The target was a protein containing an Lrp/AsnC ligand-binding domain. The site on it was largely helical, with neighbouring loops and strands at its edges, and the binder was an antibody Fv.

Target sequence: MESLEAYILVNTESGKLWKVAEEALKIPGVKMAHAVTGEYDVIAYAEFPSIQDLERIIRVFQLIEGVVRTHTSIAIPTRLSEEH

Starting Fv: VH: QVQLVESGGGVVRPGRSLRLSCAASGFTVSIYDMNWVRQAPGKGLEWVAYIDPKEDETYYRDSVKGRFTISRDDSKNTLYLQMNSLRTEDTAVYYCAREDLDRSDDGIWLAGMDVWGLGTTVTVSS VL: DIVMTQSPLSLSVTPGEPASISCRSSQSLLILIGKSDLDWYLQKPGHSPQLLIYLASKRASGVPDRFSGSGSGTEYTLKISRVEAEDVGVYYCMQDRQSPFTFGQGTKLEIK

The two are predicted to dock like this:
């Protein structure tokens, strides 16, 4: 079964980034979540079978305490050269 | 205690406007999915609109799109439904409702509309 | 739009007896990990709706365990193991799998 992939970039309230990352890992479909430096506070990676599932994942993110804003980028797979 | 109270309903002629308010207490509206659901006299429930937290994205049923606007005012902890170009078909009791999360052992899930207001009646007639 | 169809539309039950209400969706309501975006609401006479079941099978807070939900895909069932007088009202299924969210027509439960 093929999965779609997305990155969910999150800004959090001050002092909430670790809790948000921890909660994000509990969202079904989220495979990784890291507190990060830079313009965003948390970056999550999700795998899911349909766009409707992604929409649900985002709805859950937006209900997590401390989440201020989300930005989602759907992954376009990188194609590697094959020998044949 | 969590509570939602709607107001602003009334009797108006077709083509007029009304603004419904939904005042929340015991929780902050800006951190939940908030919905309007209506019920025509003697009929079933019909979802109307929702607004998501933080991004303020709005979603509407087709029959009200372009005429109704859902919004919120965080400083007043209040949800609104601006209803323009009202039609007789819009006659109903209007409820606001909150959707929350379920935090269970197998993950975090959306939990349906767990808090409903008392409703406010809108009558559109000649 | 996803069409939600309930049956029966009306049900008359002797107190203490079981009741069963079916809900069919025109499209699958499955979400990842085998859950379904199907909720059940009860509207008692003169009251606002109240959530009974979410994710097809999970009871909302404060809902008695005589209420249970089951089903997957396109077919769902609400069961009441022993109907009580306070269970009178109209039962609605609702999908929030995709916008626009839609309700079934309602099933009116009455006591014989």
């Amino acid at each position: 079964m093929e999965s779609l992939e997305a990155y969910i970039l999150v800004n959090t309230e001050s002092g909430k980034l670790w809790k948000v990352a921890e909660e994000a890992l509990k969202i079904p479909g989220v495979k990784m979540a890291h507190a990060v430096t830079g313009e965003y506070d948390v970056i999550a990676y999700a795998e899911f079978p349909s766009i409707q599932d992604l929409e649900r994942i985002i709805r859950v993110f937006q209900l997590i305490e401390g989440v201020v804003r989300t930005h989602t980028s759907i992954a376009i797979p990188t194609r590697l050269s094959e020998e044949h | 205690q969590v509570q939602l109270v709607e107001s602003g309903g009334g009797v108006v002629r077709p083509g007029r406007s009304l603004r419904l308010s939904c005042a929340a207490s015991g929780f902050t509206v800006s951190i939940y999915d908030m919905n309007w659901v209506r019920q025509a006299p003697g009929k079933g429930l019909e979802w109307v609109a929702y607004i998501d937290p933080k991004e303020d994205e709005t979603y509407y049923r087709d029959s009200v799109k372009g005429r109704f606007t859902i919004s919120r005012d965080d400083s007043k902890n209040t949800l609104y439904l601006q209803m323009n170009s009202l039609r007789t078909e819009d006659t109903a009791v209007y409820y606001c409702a909150r959707e929350d999360l379920d935090r269970s052992d197998d993950g975090i899930w959306l939990a349906g509309m767990d808090v409903w207001g008392l409703g406010t009646t809108v009558t559109v007639s000649s | 739009d996803i069409v939600m169809t309930q049956s029966p539309l009306s049900l008359s039950v002797t107190p203490g007896e079981p009741a069963s209400i079916s809900c069919r969706s025109s499209q699958s309501l499955l979400i990842l990990i085998g859950k379904s975006d199907l909720d059940w609401y009860l509207q008692k006479p003169g009251h606002s709706p109240q959530l009974l079941i979410y994710l097809a099978s999970k009871r909302a807070s404060g809902v008695p365990d005589r209420f249970s939900g089951s089903g997957s895909g396109t077919e769902y069932t609400l069961k009441i193991s022993r109907v009580e007088a306070e269970d009178v009202g109209v039962y609605y299924c609702m999908q929030d799998r995709q916008s626009p969210f839609t309700f079934g027509q309602g099933t009116k439960l009455e006591i014989k």

Every structure and outcome below came from computational prediction, and none was measured in the lab. Numbering runs sequentially along each chain, not by an antibody scheme.

The first mutant, heavy-chain E99D, shortened a CDR-H3 glutamate that formed a salt bridge with target R59. Predicted binding was essentially unchanged, so the starting design remained the current lead. Aspartate made the same bridge, suggesting that either acid could reach the arginine.

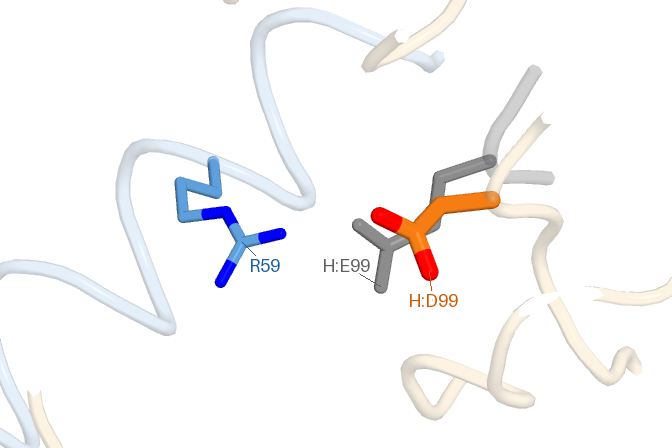
Heavy-chain E99D beside target R59, with the old side chain gray, the new one orange and the target's residues blue. These views use one predicted model apiece and draw its polar contacts as dashes; the text follows the consensus of the predictions, so the two can differ.

Heavy-chain E55S/W109F changed a CDR-H2 glutamate that lay against target Q62 and hydrogen-bonded to the T70 backbone, along with a CDR-H3 tryptophan resting on target P28. The pair scored about level with the current lead and was not kept. Serine hydrogen-bonded to Q62 and phenylalanine still covered P28, so the smaller residues apparently served well enough.

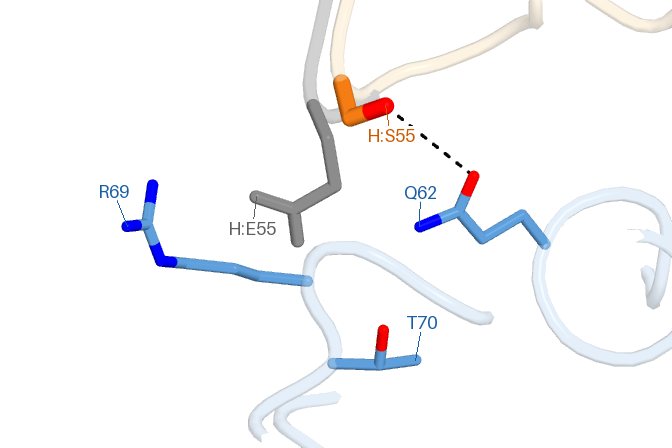
Heavy-chain E55S with target Q62, R69 and T70.

Heavy-chain L110D put an acid in place of a CDR-H3 leucine nestled against target R59 and V60. Computed binding went down sharply, and the Fv could no longer be placed reliably on the target. A short, charged side chain probably paid heavily for shedding water beside the nonpolar valine.

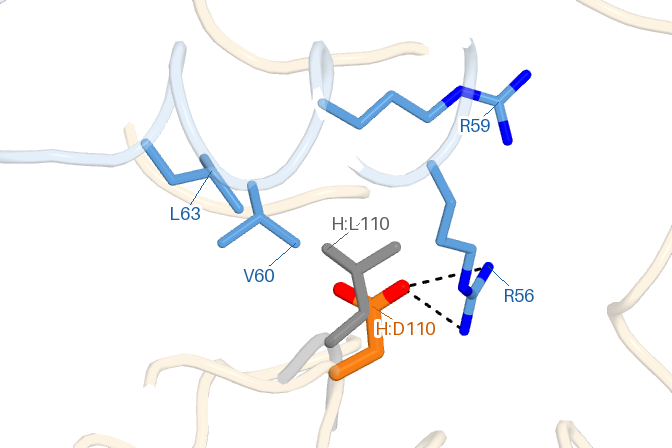
Heavy-chain L110D with target R56, R59, V60 and L63.

Heavy-chain D33H/light-chain I33R replaced a CDR-H1 aspartate salt-bridged to target R59 and a CDR-L1 isoleucine touching target P28. This mutant was predicted to bind better and became the current lead. Histidine hydrogen-bonded to the target's R59 backbone and Q62 and packed against Q62 and L63, while arginine stayed on P28. Heavy-chain D52 also gained a hydrogen bond to Q62. The wider network may explain the gain, though neither substitution was made alone.

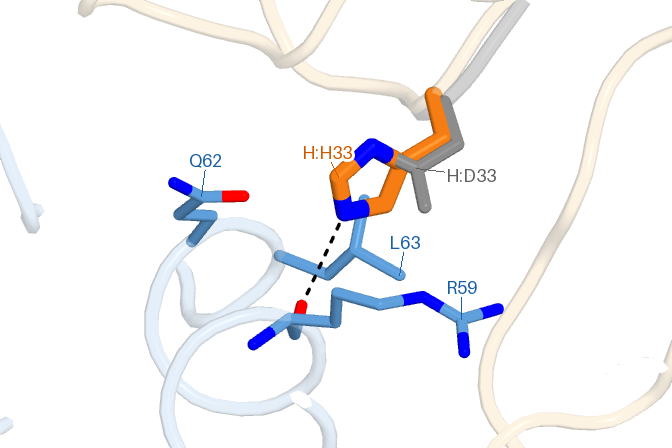
Heavy-chain D33H with target R59, Q62 and L63.

In heavy-chain K54I/light-chain L32T, the outgoing CDR-H2 lysine had hydrogen-bonded to the backbone of target V67, and the CDR-L1 leucine had lain against target P28 and P49. Predicted binding was reduced. Isoleucine touched target Q62, V67 and R69, but its side chain could not donate a hydrogen bond. Threonine found no lasting contact, and light-chain R33 came off P28. Either the missing bond or the lost proline packing could have been responsible.

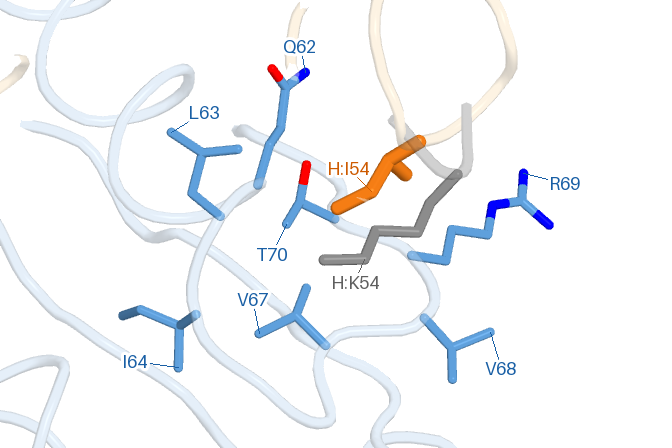
Heavy-chain K54I with target Q62, V67, R69 and their neighbours.

Heavy-chain L110G/light-chain L55E exchanged two leucines, the first packed against target R56, R59 and V60 in the current lead and the second, in CDR-L2, just grazing R56. The mutant scored far below the lead and yielded no dependable model of the complex. Glycine probably left a hollow against the target helix, although the new glutamate may have contributed too.

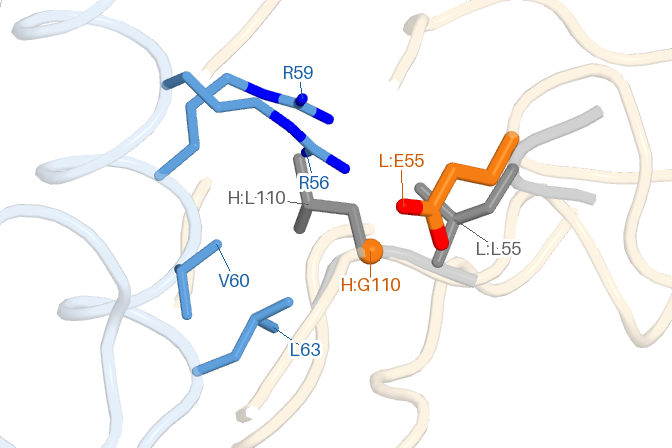
Heavy-chain L110G and light-chain L55E with target R56, R59, V60 and L63.

Light-chain I31D altered a CDR-L1 isoleucine that leaned on target R56. It was predicted to bind more weakly. Aspartate formed no salt bridge with that arginine and only brushed target D53. The likely cost was lost nonpolar packing, perhaps compounded by bringing two acids together.

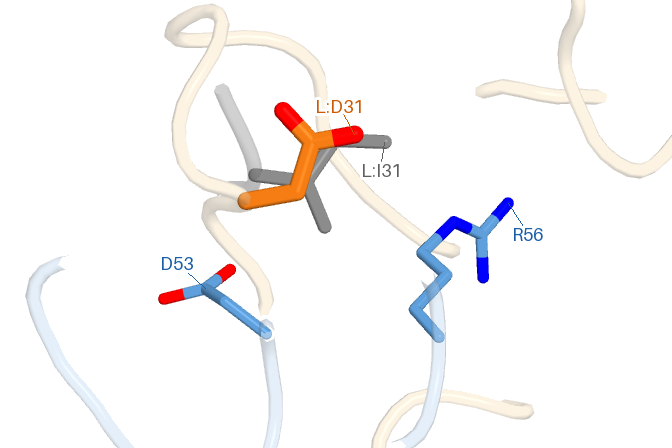
Light-chain I31D with target D53 and R56.

Heavy-chain R103Y replaced the CDR-H3 arginine that formed a salt bridge with target E23. Computed binding hardly moved, and the substitution was not carried forward. Tyrosine made only glancing contact with target E23, L63 and I64, which suggested that the bridge had added little.

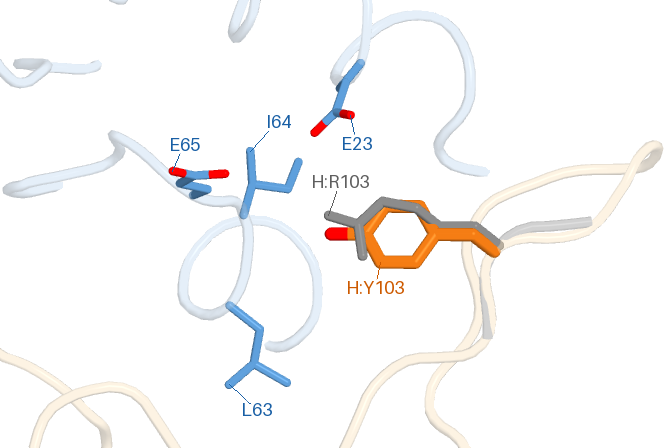
Heavy-chain R103Y with target E23, L63, I64 and E65.

Heavy-chain D52Q/L110E changed the CDR-H2 aspartate hydrogen-bonded to target Q62 and the leucine lying across target R56, R59 and V60. This combination was predicted to bind worse. Glutamine merely skimmed R59 and Q62, while glutamate packed against R59 and formed a salt bridge with it but left V60. Its extra reach may explain why a defined complex survived here and not with aspartate or glycine, yet the bridge apparently did not repay the contacts lost at the two positions.

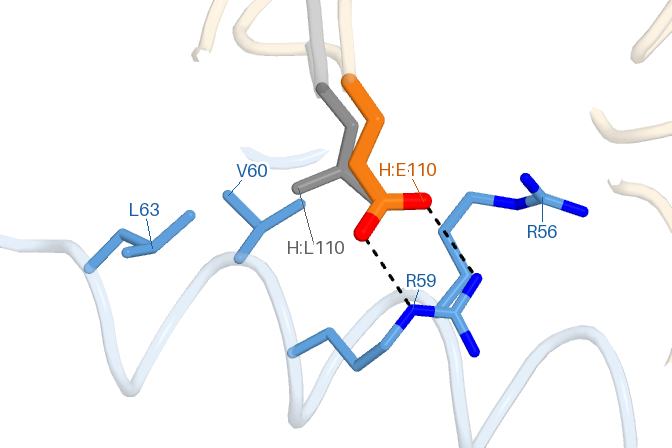
Heavy-chain L110E with target R56, R59, V60 and L63.

Heavy-chain H33Q swapped out the histidine that engaged the target's R59 backbone, Q62 and L63. Predicted binding stayed about the same, and histidine was retained. Glutamine hydrogen-bonded to R59 without the other contacts, so those did not appear essential.

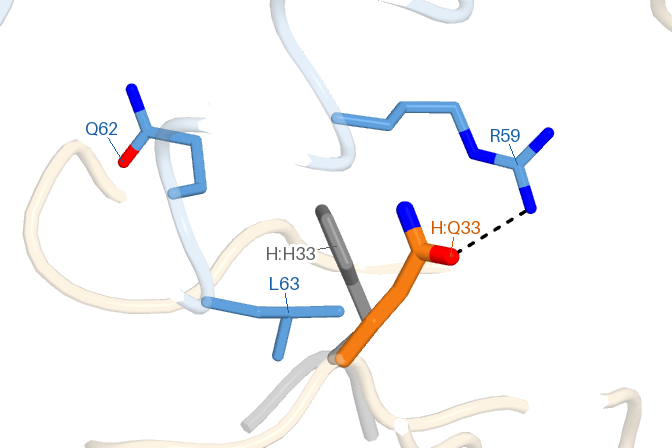
Heavy-chain H33Q with target R59, Q62 and L63.

Heavy-chain K54H replaced the lysine that hydrogen-bonded to the backbone of target V67. Computed binding went up, making this the current lead. Histidine preserved the bond, as isoleucine had not, and added packing against target V68, a plausible source of the gain.

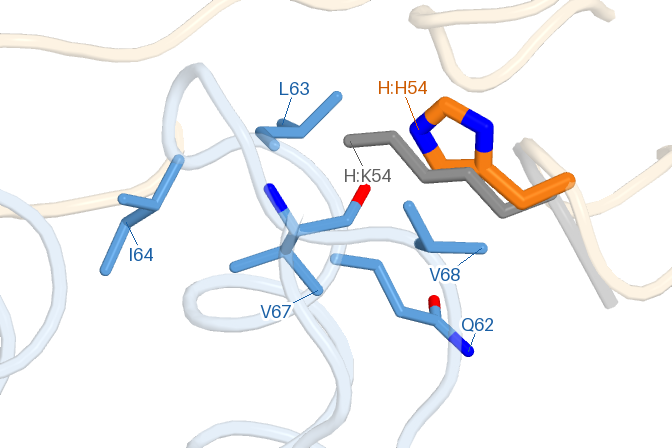
Heavy-chain K54H with target Q62, L63, I64, V67 and V68.

Next door in CDR-H2, heavy-chain P53A changed a proline that sat against target Q62. The mutant scored above the current lead and took its place. Alanine held the same contact, and heavy-chain E55 gained a hydrogen bond to Q62. Removing the proline ring may have let the loop settle more comfortably.

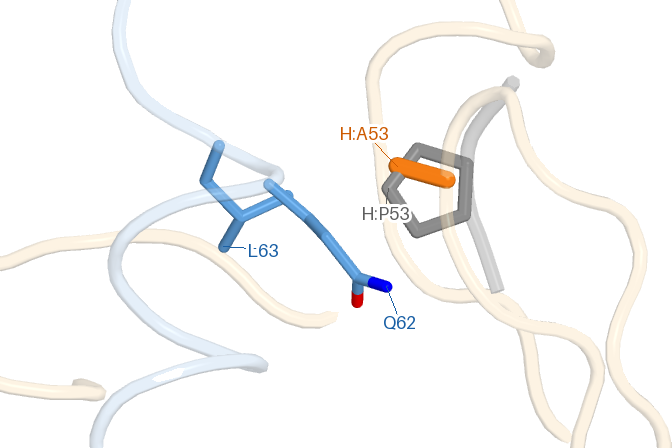
Heavy-chain P53A with target Q62 and L63.

Heavy-chain R103M/light-chain F101L altered the arginine paired with target E23 and a CDR-L3 phenylalanine in light contact with target R59. Predicted binding was greatly reduced. Methionine scarcely reached E23, leucine had no stable target partner, and hydrogen bonds disappeared from heavy-chain Y50 to target R59 and from heavy-chain D52 and E55 to target Q62. Since R103Y had given up the same salt bridge harmlessly, the phenylalanine may have been supporting nearby loops, but this mutant could not separate the two effects.

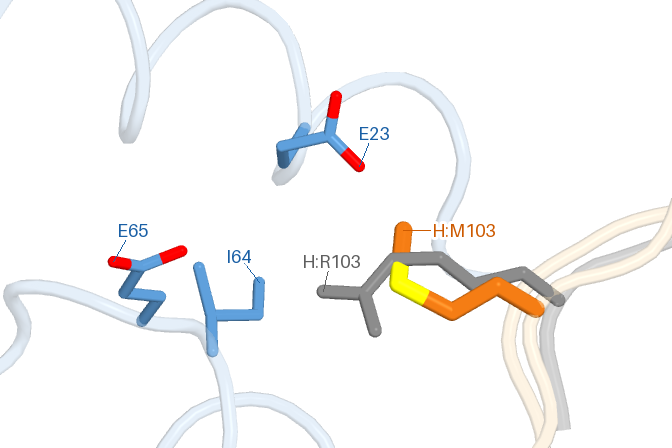
Heavy-chain R103M with target E23, I64 and E65.

Heavy-chain H54K/light-chain S99W restored lysine where histidine had contacted target V67 and V68, and enlarged a CDR-L3 serine that had no consistent target contact. The mutant was predicted to bind more tightly, and both substitutions entered the current lead. Lysine now hydrogen-bonded to the target backbone at Q62, I64 and V67, while tryptophan only grazed target E55. Lysine had earlier scored below histidine, so the gain may have come from the tryptophan or from a better lysine fit beside heavy-chain A53.

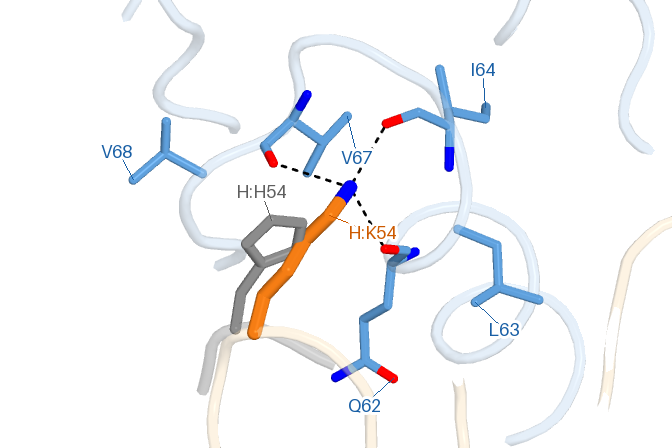
Heavy-chain H54K with target Q62, L63, I64, V67 and V68.

Light-chain D96S changed a CDR-L3 aspartate salt-bridged to target R59. It scored on a par with the current lead, which stayed in place. Serine made only faint contact with R59, but heavy-chain E99 may have supplied enough countercharge.

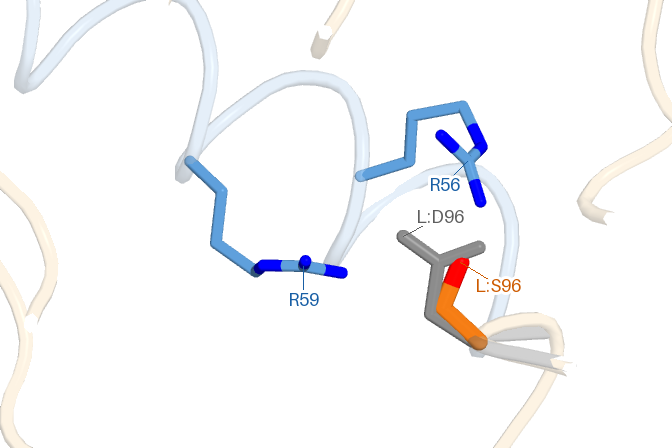
Light-chain D96S with target R56 and R59.

Light-chain I31E/L32K introduced charges where isoleucine had rested on target R56 and leucine on target P28 and P49. Computed binding fell steeply, and no trustworthy bound arrangement emerged from which to read new contacts. Together with the earlier mutants at these positions, the result suggested that this part of CDR-L1 needed nonpolar side chains.

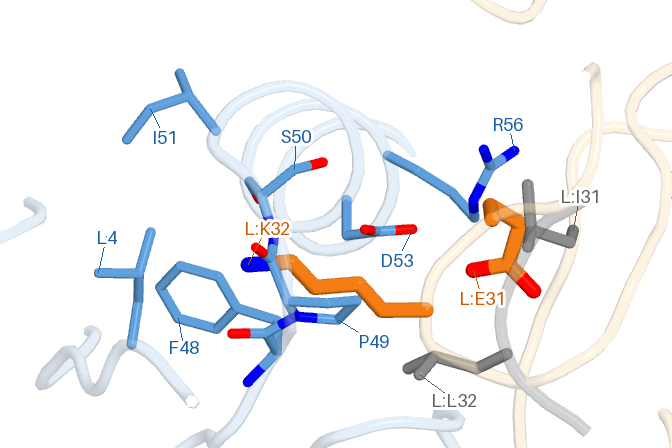
Light-chain I31E/L32K laid onto the earlier design's pose, with target P49, D53, R56 and nearby residues.

The best design overall was the one produced by heavy-chain H54K/light-chain S99W. It differed from the start by heavy-chain D33H/P53A and light-chain I33R/S99W, had a confidently modelled interface, and was predicted to bind far better.

Final Fv: VH: QVQLVESGGGVVRPGRSLRLSCAASGFTVSIYHMNWVRQAPGKGLEWVAYIDAKEDETYYRDSVKGRFTISRDDSKNTLYLQMNSLRTEDTAVYYCAREDLDRSDDGIWLAGMDVWGLGTTVTVSS VL: DIVMTQSPLSLSVTPGEPASISCRSSQSLLILRGKSDLDWYLQKPGHSPQLLIYLASKRASGVPDRFSGSGSGTEYTLKISRVEAEDVGVYYCMQDRQWPFTFGQGTKLEIK

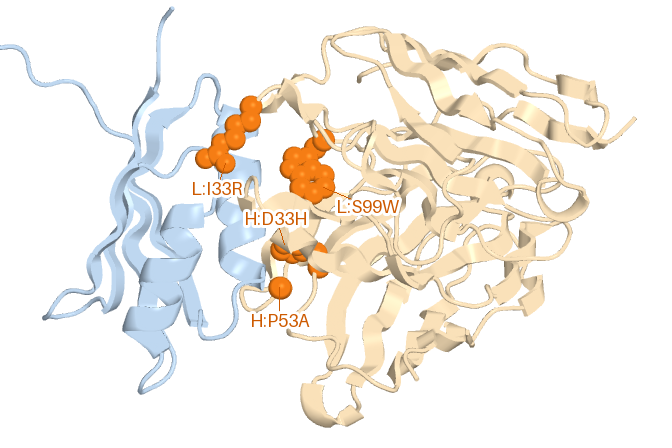
The final complex, with the target pale blue, the binder pale orange and side chains that differ from the start as orange spheres.

Overall, the predictions favored nonpolar packing surrounded by polar contacts. They preferred leucine at heavy-chain 110 against target R59 and V60, and aliphatic residues at light-chain 31 and 32 against target R56, P28 and P49. Around target R59 and Q62, they accepted either acid at heavy-chain 99 and histidine or glutamine at heavy-chain 33. They favored alanine over proline at heavy-chain 53, and a hydrogen-bond donor, lysine or histidine, at heavy-chain 54 to meet the target backbone near V67. The salt bridges from heavy-chain 103 and light-chain 96 each appeared dispensable, whereas keeping light-chain F101 looked prudent. The main substitutions to avoid were charged or very small residues at the nonpolar positions, even where a nearby target arginine seemed to invite an acid.